User: The target is uridylate kinase from Methylobacteriaceae.

Target sequence: MTTILKIGGSLESDRARLRALLAEVAQGVHGRCIVVPGGGAFAEAVRAAQIRDGFDDAEAHRRALDAMGRMAAFFCDLEPRLVRSVEPWADTATASVWDPASLRAGQPEIPESWDVTSDSLALWLAARLRARRCVLVKSADAASEETPDALARRELVDAAFPTFAQRYGGPIAIWGPTRRVTLQQQRVAA

Starting binder: MKTKTKKKLKKLIRKEYKKGEITKEILKEIEAFIEAGYSPKKIEKYASLLAFDNEIFREKVKKILN

Modelled complex:
């Protein structure tokens, strides 16, 4: 059973924590594990370029997918035992980092906007793989028993996160710097 | 960012691009940060990741922004 481990781009500046998490993945501490990188500085470059060049949000979303791929390369530089995986549903790697390049062509269930970033994409992947859990590593803590909607309202996760959490339906955890919490499942509205 | 520092940084990244030390993509990304008004601390942080495989370039940027 696969663990999805989303590591936020802000951890790029907390190298000790980042290296430790990647080493645990490589050592098999979490069993079969796929790391989902945030966009970090590469995604910030997309935001800055959008201000300068004025391309629409759909193009920005596609460039942010490329940004995640560049972050994947950085994670593999830090931890060479990780395998860069473009189609994790088709490979057998036990310790890998997802490069979401194949999503650039578009997916029907994925809106191409800033509302859908690496948090929601981690849940999309978790749903596709029927992962045993999806863990999101953040530089800030979640409160005990918070719901996906509550996290999105206070912007700890992206705006589409509650929708993708519902689609995944499995366990979701937030690993902050001082707390590790499991999210309360959100009841389906009518 | 001070006008003198901005000029030095723009000169550095253009020179390093012409020398082949950074890609055109990295050049344009750092220019976009400057034009969007990012602070020197943010630009140093982000440029360090953009060019994670080029330590010499990262040190040159750090010297200008510190």
């Amino acid at each position: 059973m696969t663990t999805i481990l989303k590591i936020g781009g802000s951890l790029e500046s907390d190298r000790a924590r980042l290296r430790a998490l990647l080493a645990e993945v490589a050592q098999g501490v979490h069993g079969r594990c796929i790391v989902v990188p945030g966009g970090g500085a590469f995604a910030e470059a997309v935001r800055a370029a959008q201000i300068r060049d004025g391309f629409d949000d759909a193009e920005a979303h596609r460039r942010a997918l490329d940004a995640m791929g560049r972050m994947a390369a950085f994670f593999c530089d830090l931890e060479p035992r990780l395998v860069r995986s473009v189609e994790p549903w088709a490979d057998t790697a036990t310790a890998s980092v997802w490069d979401p390049a194949s999503l650039r062509a578009g997916q029907p269930e994925i809106p191409e906007s800033w509302d859908v970033t690496s948090d929601s994409l981690a849940l999309w992947l978790a749903a596709r793989l029927r992962a045993r859990r999806c863990v999101l590593v953040k530089s800030a803590d979640a409160a005990s028993e918070e719901t996906p909607d509550a996290l999105a309202r206070r912007e700890l996760v992206d705006a589409a996160f509650p929708t993708f959490a519902q689609r995944y339906g499995g366990p979701i955890a937030i690993w902050g710097p001082t707390r590790r919490v499991t999210l309360q499942q959100q009841r389906v509205a009518a | 960012m001070k006008t003198k520092t901005k000029k030095k940084l723009k000169k550095l990244i253009r020179k390093e691009y012409k020398k082949g030390e950074i890609t055109k993509e990295i050049l344009k990304e750092i220019e976009a940060f400057i034009e969007a008004g990012y602070s020197p601390k943010k630009i140093e942080k982000y440029a360090s990741l953009l060019a994670f495989d080029n330590e010499i370039f990262r040190e040159k940027v750090k010297k200008i922004l510190n």

Every structure and binding effect here is computed rather than measured. What does F33R+Y38V+K45T do to the binder?

Expert: Predicted affinity is far lower. Originally, binder Phe33 rests against target Glu44, Ala45 and Ala48, Tyr38 hydrogen-bonds to target Glu44, and Lys45 grazes target Glu12 and Ser13. The mutant lacks both aromatic rings and cannot be placed reliably.

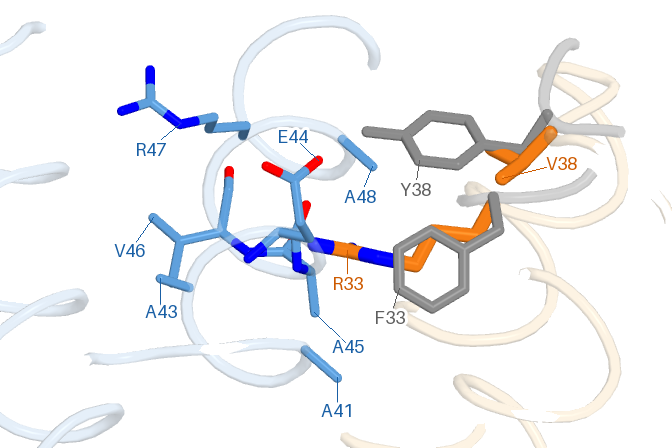
F33R and Y38V are overlaid on the starting pose near target Glu44 and Ala48, with old side chains gray, new ones orange and target residues blue. Dashes in these pictures mark polar contacts in a single prediction; the discussion ignores those that don't recur across predictions.

User: What about F33Y+Y38Q+F52I?

Expert: This is predicted to diminish binding sharply. Binder position 33 stays aromatic, but the rings of Tyr38 and Phe52 go, the latter from a loop touching target Phe42, Phe74 and Asp77. No dependable binding mode emerges.

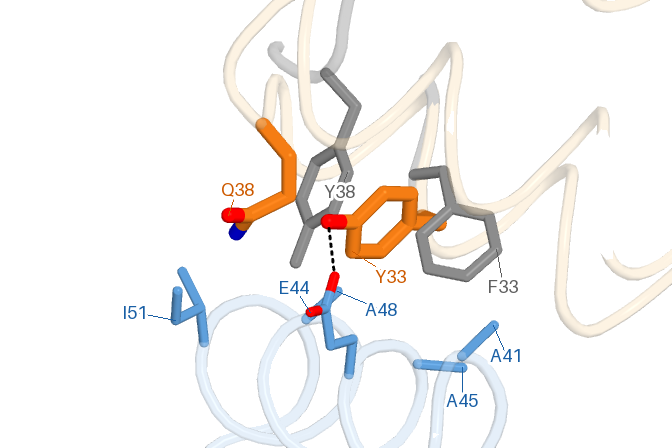
F33Y and Y38Q appear beside target Glu44, Ala45 and Ala48.

User: And K28R+A36G+F52L?

Expert: Predicted affinity is much lower, with no trustworthy placement. In the parent sequence, Lys28 makes a backbone hydrogen bond with target Arg52, and Ala36 brushes target Ala48 and Ile51. Glycine may loosen the binder's second helix, and leucine may poorly replace Phe52's flat ring.

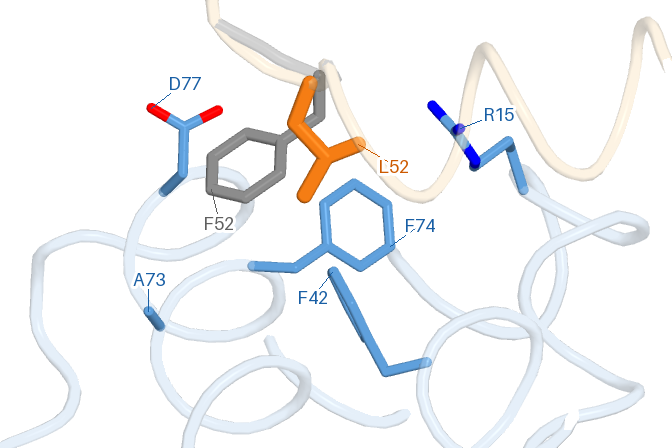
F52L is overlaid on the parent pose near target Phe42, Phe74 and Asp77.

User: How does Y38V+K45L fare?

Expert: The pair is predicted to diminish binding greatly, leaving the complex uncertain. Valine cannot reproduce binder Tyr38's hydrogen bond to target Glu44, and leucine removes a positive charge near target Glu12. Either loss could matter.

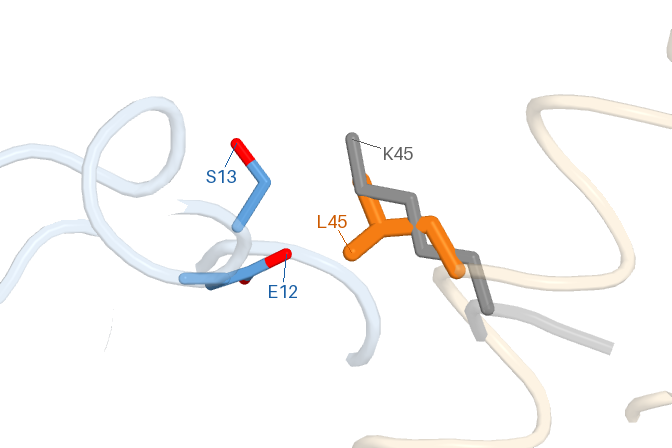
K45L is shown with target Glu12 and Ser13.

User: What happens with K28Q+A32G+L49F?

Expert: Predicted affinity is essentially unchanged, so the parent sequence stays. Binder Gln28 keeps the backbone bond with target Arg52, and Phe49, like leucine, touches target Glu12, Ala41, Phe42, Met71 and Phe74. Binder Gly32 only skims target Ala48, and Phe52 loses its packing against target Phe42 and Asp77. Perhaps in compensation, binder Ala36 settles against target Ala48 and Ile51.

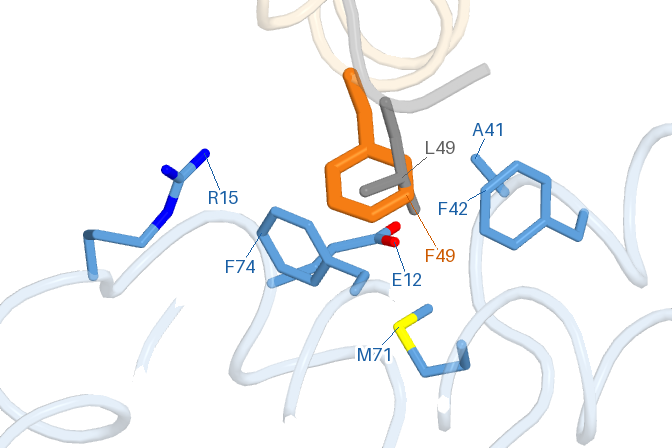
L49F sits among target Glu12, Phe42, Met71 and Phe74.

User: What about A32F+F52N?

Expert: Predicted affinity is far lower, and no clear arrangement is found. Binder Ala32 lies against target Ala48, where phenylalanine may be too bulky, while Asn52 lacks the ring that meets target Phe42 and Phe74.

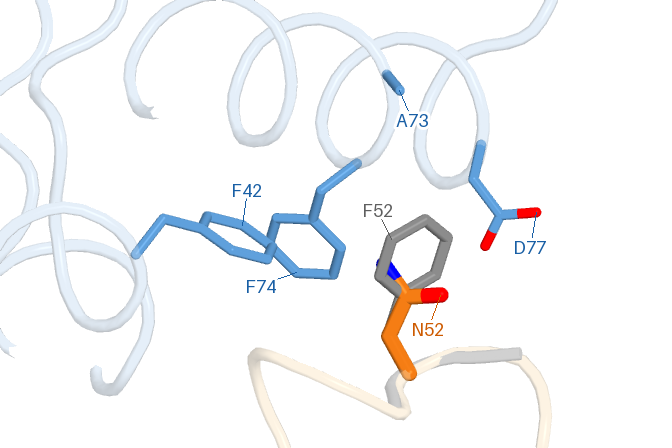
F52N is superimposed on the parent pose beside target Phe42, Phe74 and Asp77.

User: And A36W+F52Y?

Expert: These mutations are predicted to diminish binding severely. Tryptophan may crowd target Ala48 and Ile51, or tyrosine's hydroxyl may fit badly near target Phe74 and Asp77. Without a reliable structure, the cause stays open.

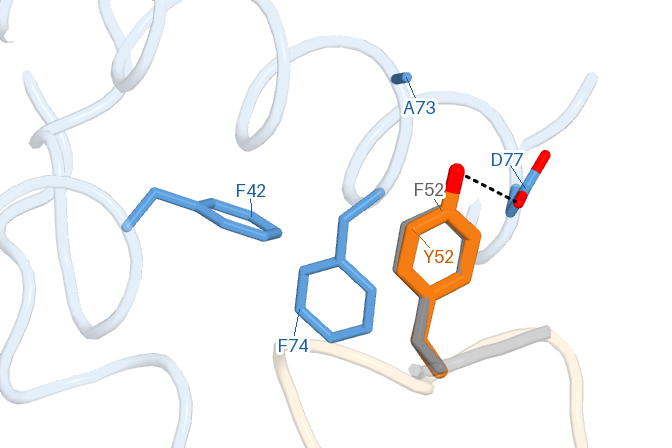
F52Y appears with target Phe42, Phe74 and Asp77.

User: What does K10R+E35D+K45E do?

Expert: Its predicted affinity is lower. Binder position 10 makes no lasting contact either way, and Asp35 turns a faint touch on target Arg52 into packing and a salt bridge. However, binder Glu45 loses lysine's light contact with target Glu12 and Ser13, possibly through repulsion between like charges.

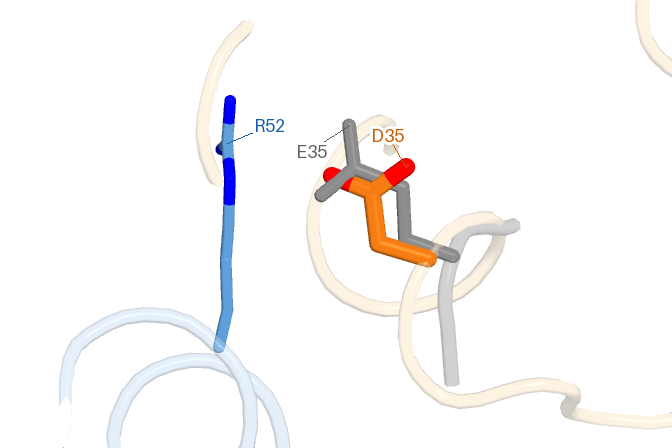
E35D is shown beside target Arg52.

User: How about E29L+Y46P?

Expert: Predicted affinity is much lower, with the binder's position unresolved. Leucine cannot form binder Glu29's salt bridge to target Arg70. Proline removes the Tyr46 ring from target Ala41 and Glu44 and probably distorts the binder's third helix.

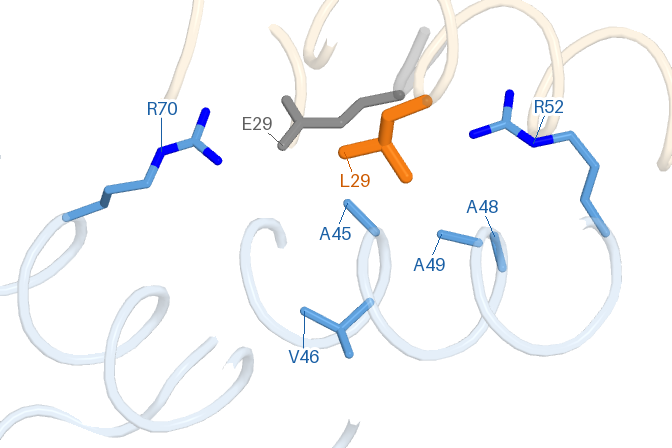
E29L is laid over the parent pose near target Ala45 and Arg70.

User: And E25D+E29T+F33L?

Expert: The combination is predicted to diminish binding strongly and yields no convincing complex. Binder Glu25 and Glu29 both pair with target Arg70; the mutant shortens one and neutralizes the other. Leucine may also cover the target helix around Ala45 less well than binder Phe33.

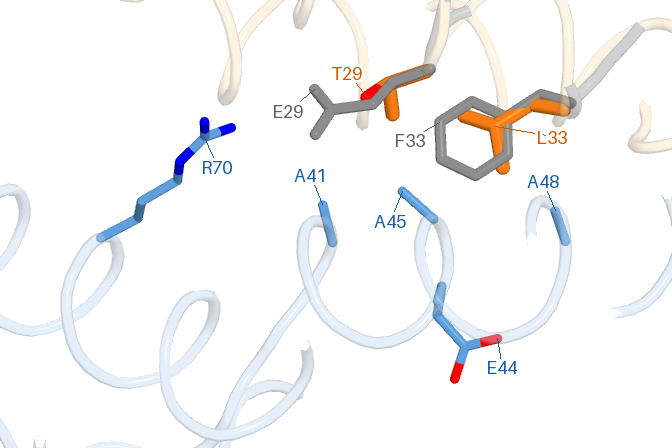
F33L and E29T appear near target Glu44, Ala45 and Arg70.

User: What comes of E25Y+L50F+F52K?

Expert: Far lower affinity is predicted, without a settled pose. The binder gives up an acid facing target Arg70, enlarges Leu50 against target Phe42, and replaces Phe52 with a charge beside the target's aromatic patch. All could contribute.

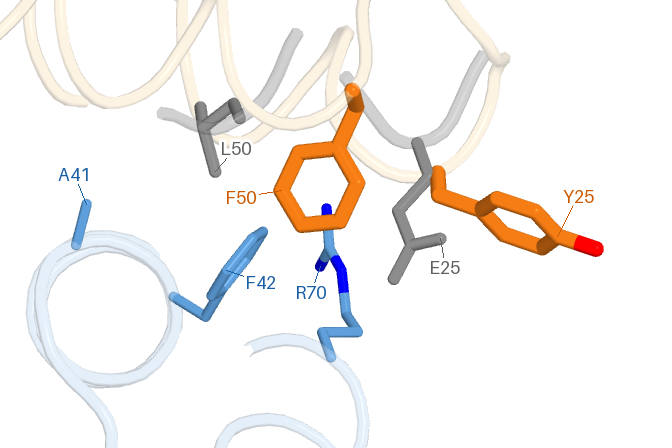
L50F and E25Y are overlaid on the parent pose by target Phe42 and Arg70.

User: What about E25A+K28S+L50K?

Expert: Predicted affinity is much lower, and placement is unreliable. Alanine cannot keep binder Glu25's salt bridge to target Arg70, and lysine likely suits target Phe42 less than leucine does. Whether binder Ser28 retains the backbone bond with target Arg52 is unknown.

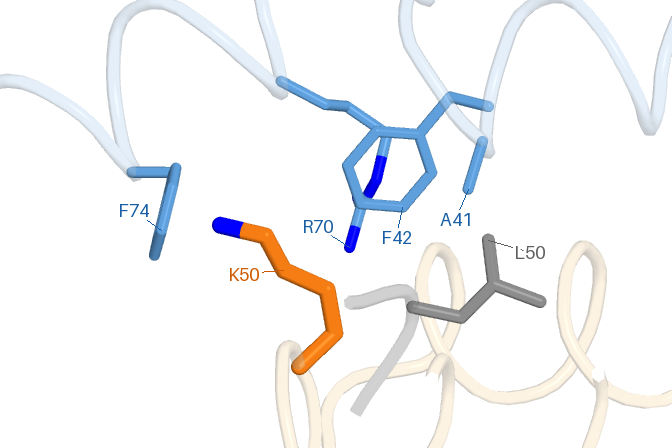
L50K is shown among target Phe42, Arg70 and Phe74.

User: And E29D+A36V?

Expert: This pair is predicted to boost binding and becomes the parent sequence. Binder Asp29 preserves both the packing against target Ala45 and the salt bridge to target Arg70. Binder Val36 nestles against target Ala48, Ile51 and Arg52, whereas alanine only grazes the first two. That fuller hydrophobic contact plausibly helps, though neither mutation is tested alone.

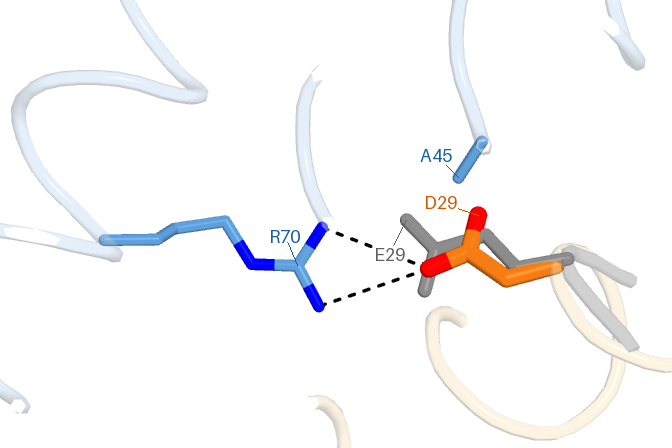
E29D appears with target Ala45 and Arg70.

User: How does S48N+L50A fare?

Expert: Predicted affinity is higher, and both mutations carry forward. Binder Asn48 lightly reaches target Arg15, where serine has no stable contact, and Ala50 still touches target Phe42. Nearby, binder Tyr46 trades target Glu44 for packing against target Phe42 and a hydrogen bond to target Arg70, perhaps using space that leucine vacates. Binder Lys45 gains packing with target Glu12, while binder Phe52 leaves target Phe42.

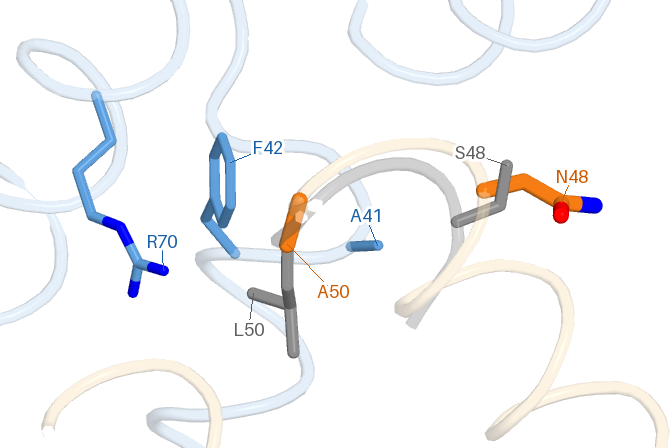
L50A and S48N are shown with target Ala41, Phe42 and Arg70.

User: What does K28D+K45R+F52H do?

Expert: It is predicted to boost binding, making it the new parent sequence. Binder Arg45 forms a salt bridge with target Glu12, where lysine merely packs. Binder His52 keeps phenylalanine's contacts with target Phe74 and Asp77 and adds a hydrogen bond to the latter. Binder position 28 only brushes target Arg52 before and after, so the new polar bonds are the likelier explanation.

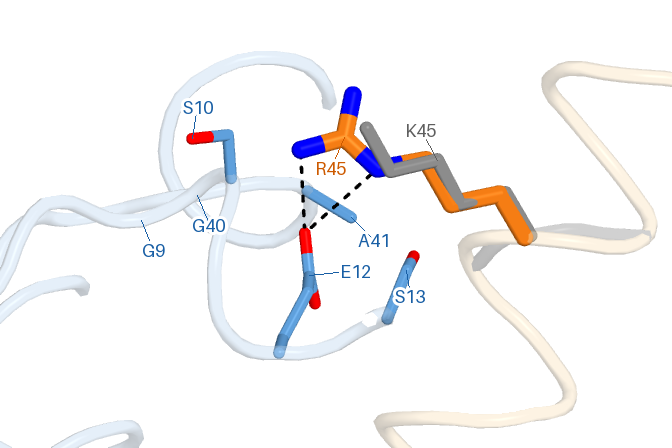
K45R appears near target Ser10, Glu12 and Ser13.

User: What about Y38L+A50M?

Expert: Predicted affinity is far lower, with no credible docking. Leucine cannot supply binder Tyr38's hydrogen bond to target Glu44. Methionine, replacing alanine against target Phe42, may crowd the repositioned binder Tyr46.

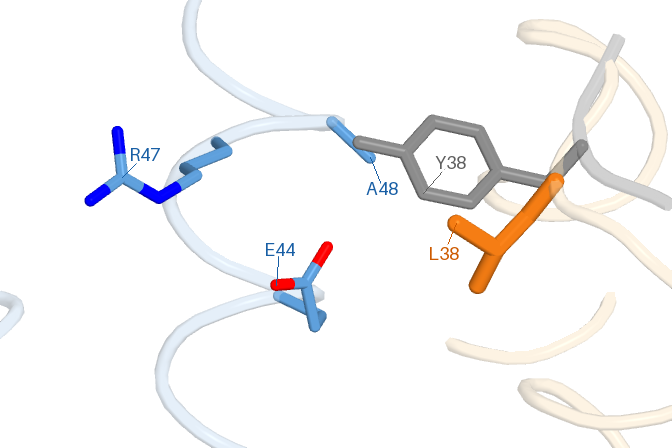
Y38L is shown beside target Glu44, Arg47 and Ala48.

User: And D29M+F33K?

Expert: This mutant is predicted to diminish binding drastically, and its placement is uncertain. It removes an acid paired with target Arg70 and the ring covering target Glu44, Ala45 and Ala48, probably undermining the second helix's hold.

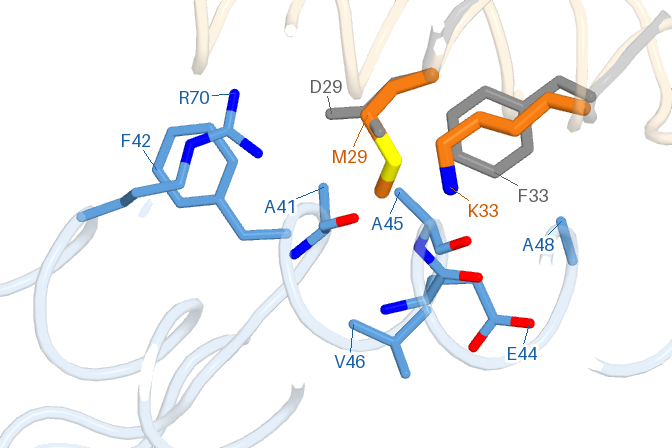
D29M and F33K are superimposed on the parent pose near target Ala45, Ala48 and Arg70.

User: Which design is best overall?

Expert: It carries K28D+E29D+A36V+K45R+S48N+L50A+F52H, with a confidently modelled interface and far higher predicted affinity than the start.

Final binder: MKTKTKKKLKKLIRKEYKKGEITKEILDDIEAFIEVGYSPKKIERYANLAAHDNEIFREKVKKILN

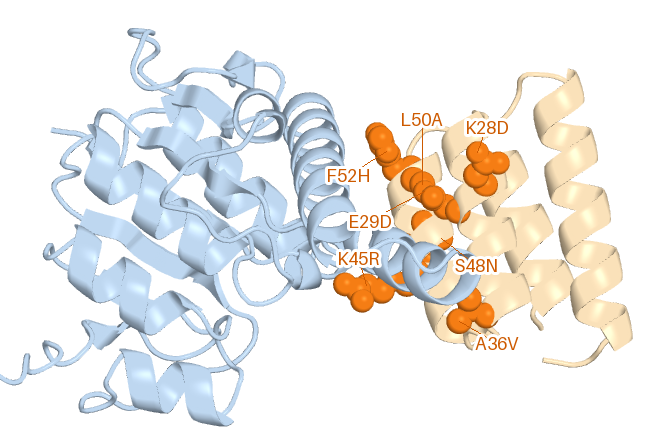
The whole complex shows the target in pale blue, the binder in pale orange and mutated side chains as orange spheres.

User: What does this target want from a binder?

Expert: The predictions favor snug hydrophobic packing bordered by complementary charges. Binder Ala32, Phe33 and Val36 cover the target helix around Ala48, with Tyr38 hydrogen-bonding to target Glu44. Binder Tyr46, a large hydrophobic residue at 49 and a small one at 50 meet the patch around target Phe42.

At the edges, they favor binder acids at 25 and 29 for target Arg70 and at 35 for target Arg52, arginine at 45 for target Glu12, and histidine at 52 for target Phe74 and Asp77. Binder Asn48 adds a backbone hydrogen bond with target Arg15.

They disfavor mutants that replace binder Phe33 or Tyr38, neutralize the acids facing target Arg70, put proline or a negative charge at binder 46 or 45 respectively, or add bulky rings at binder 32, 36 or 50. Because the mutations always come in groups, each positional preference remains an inference.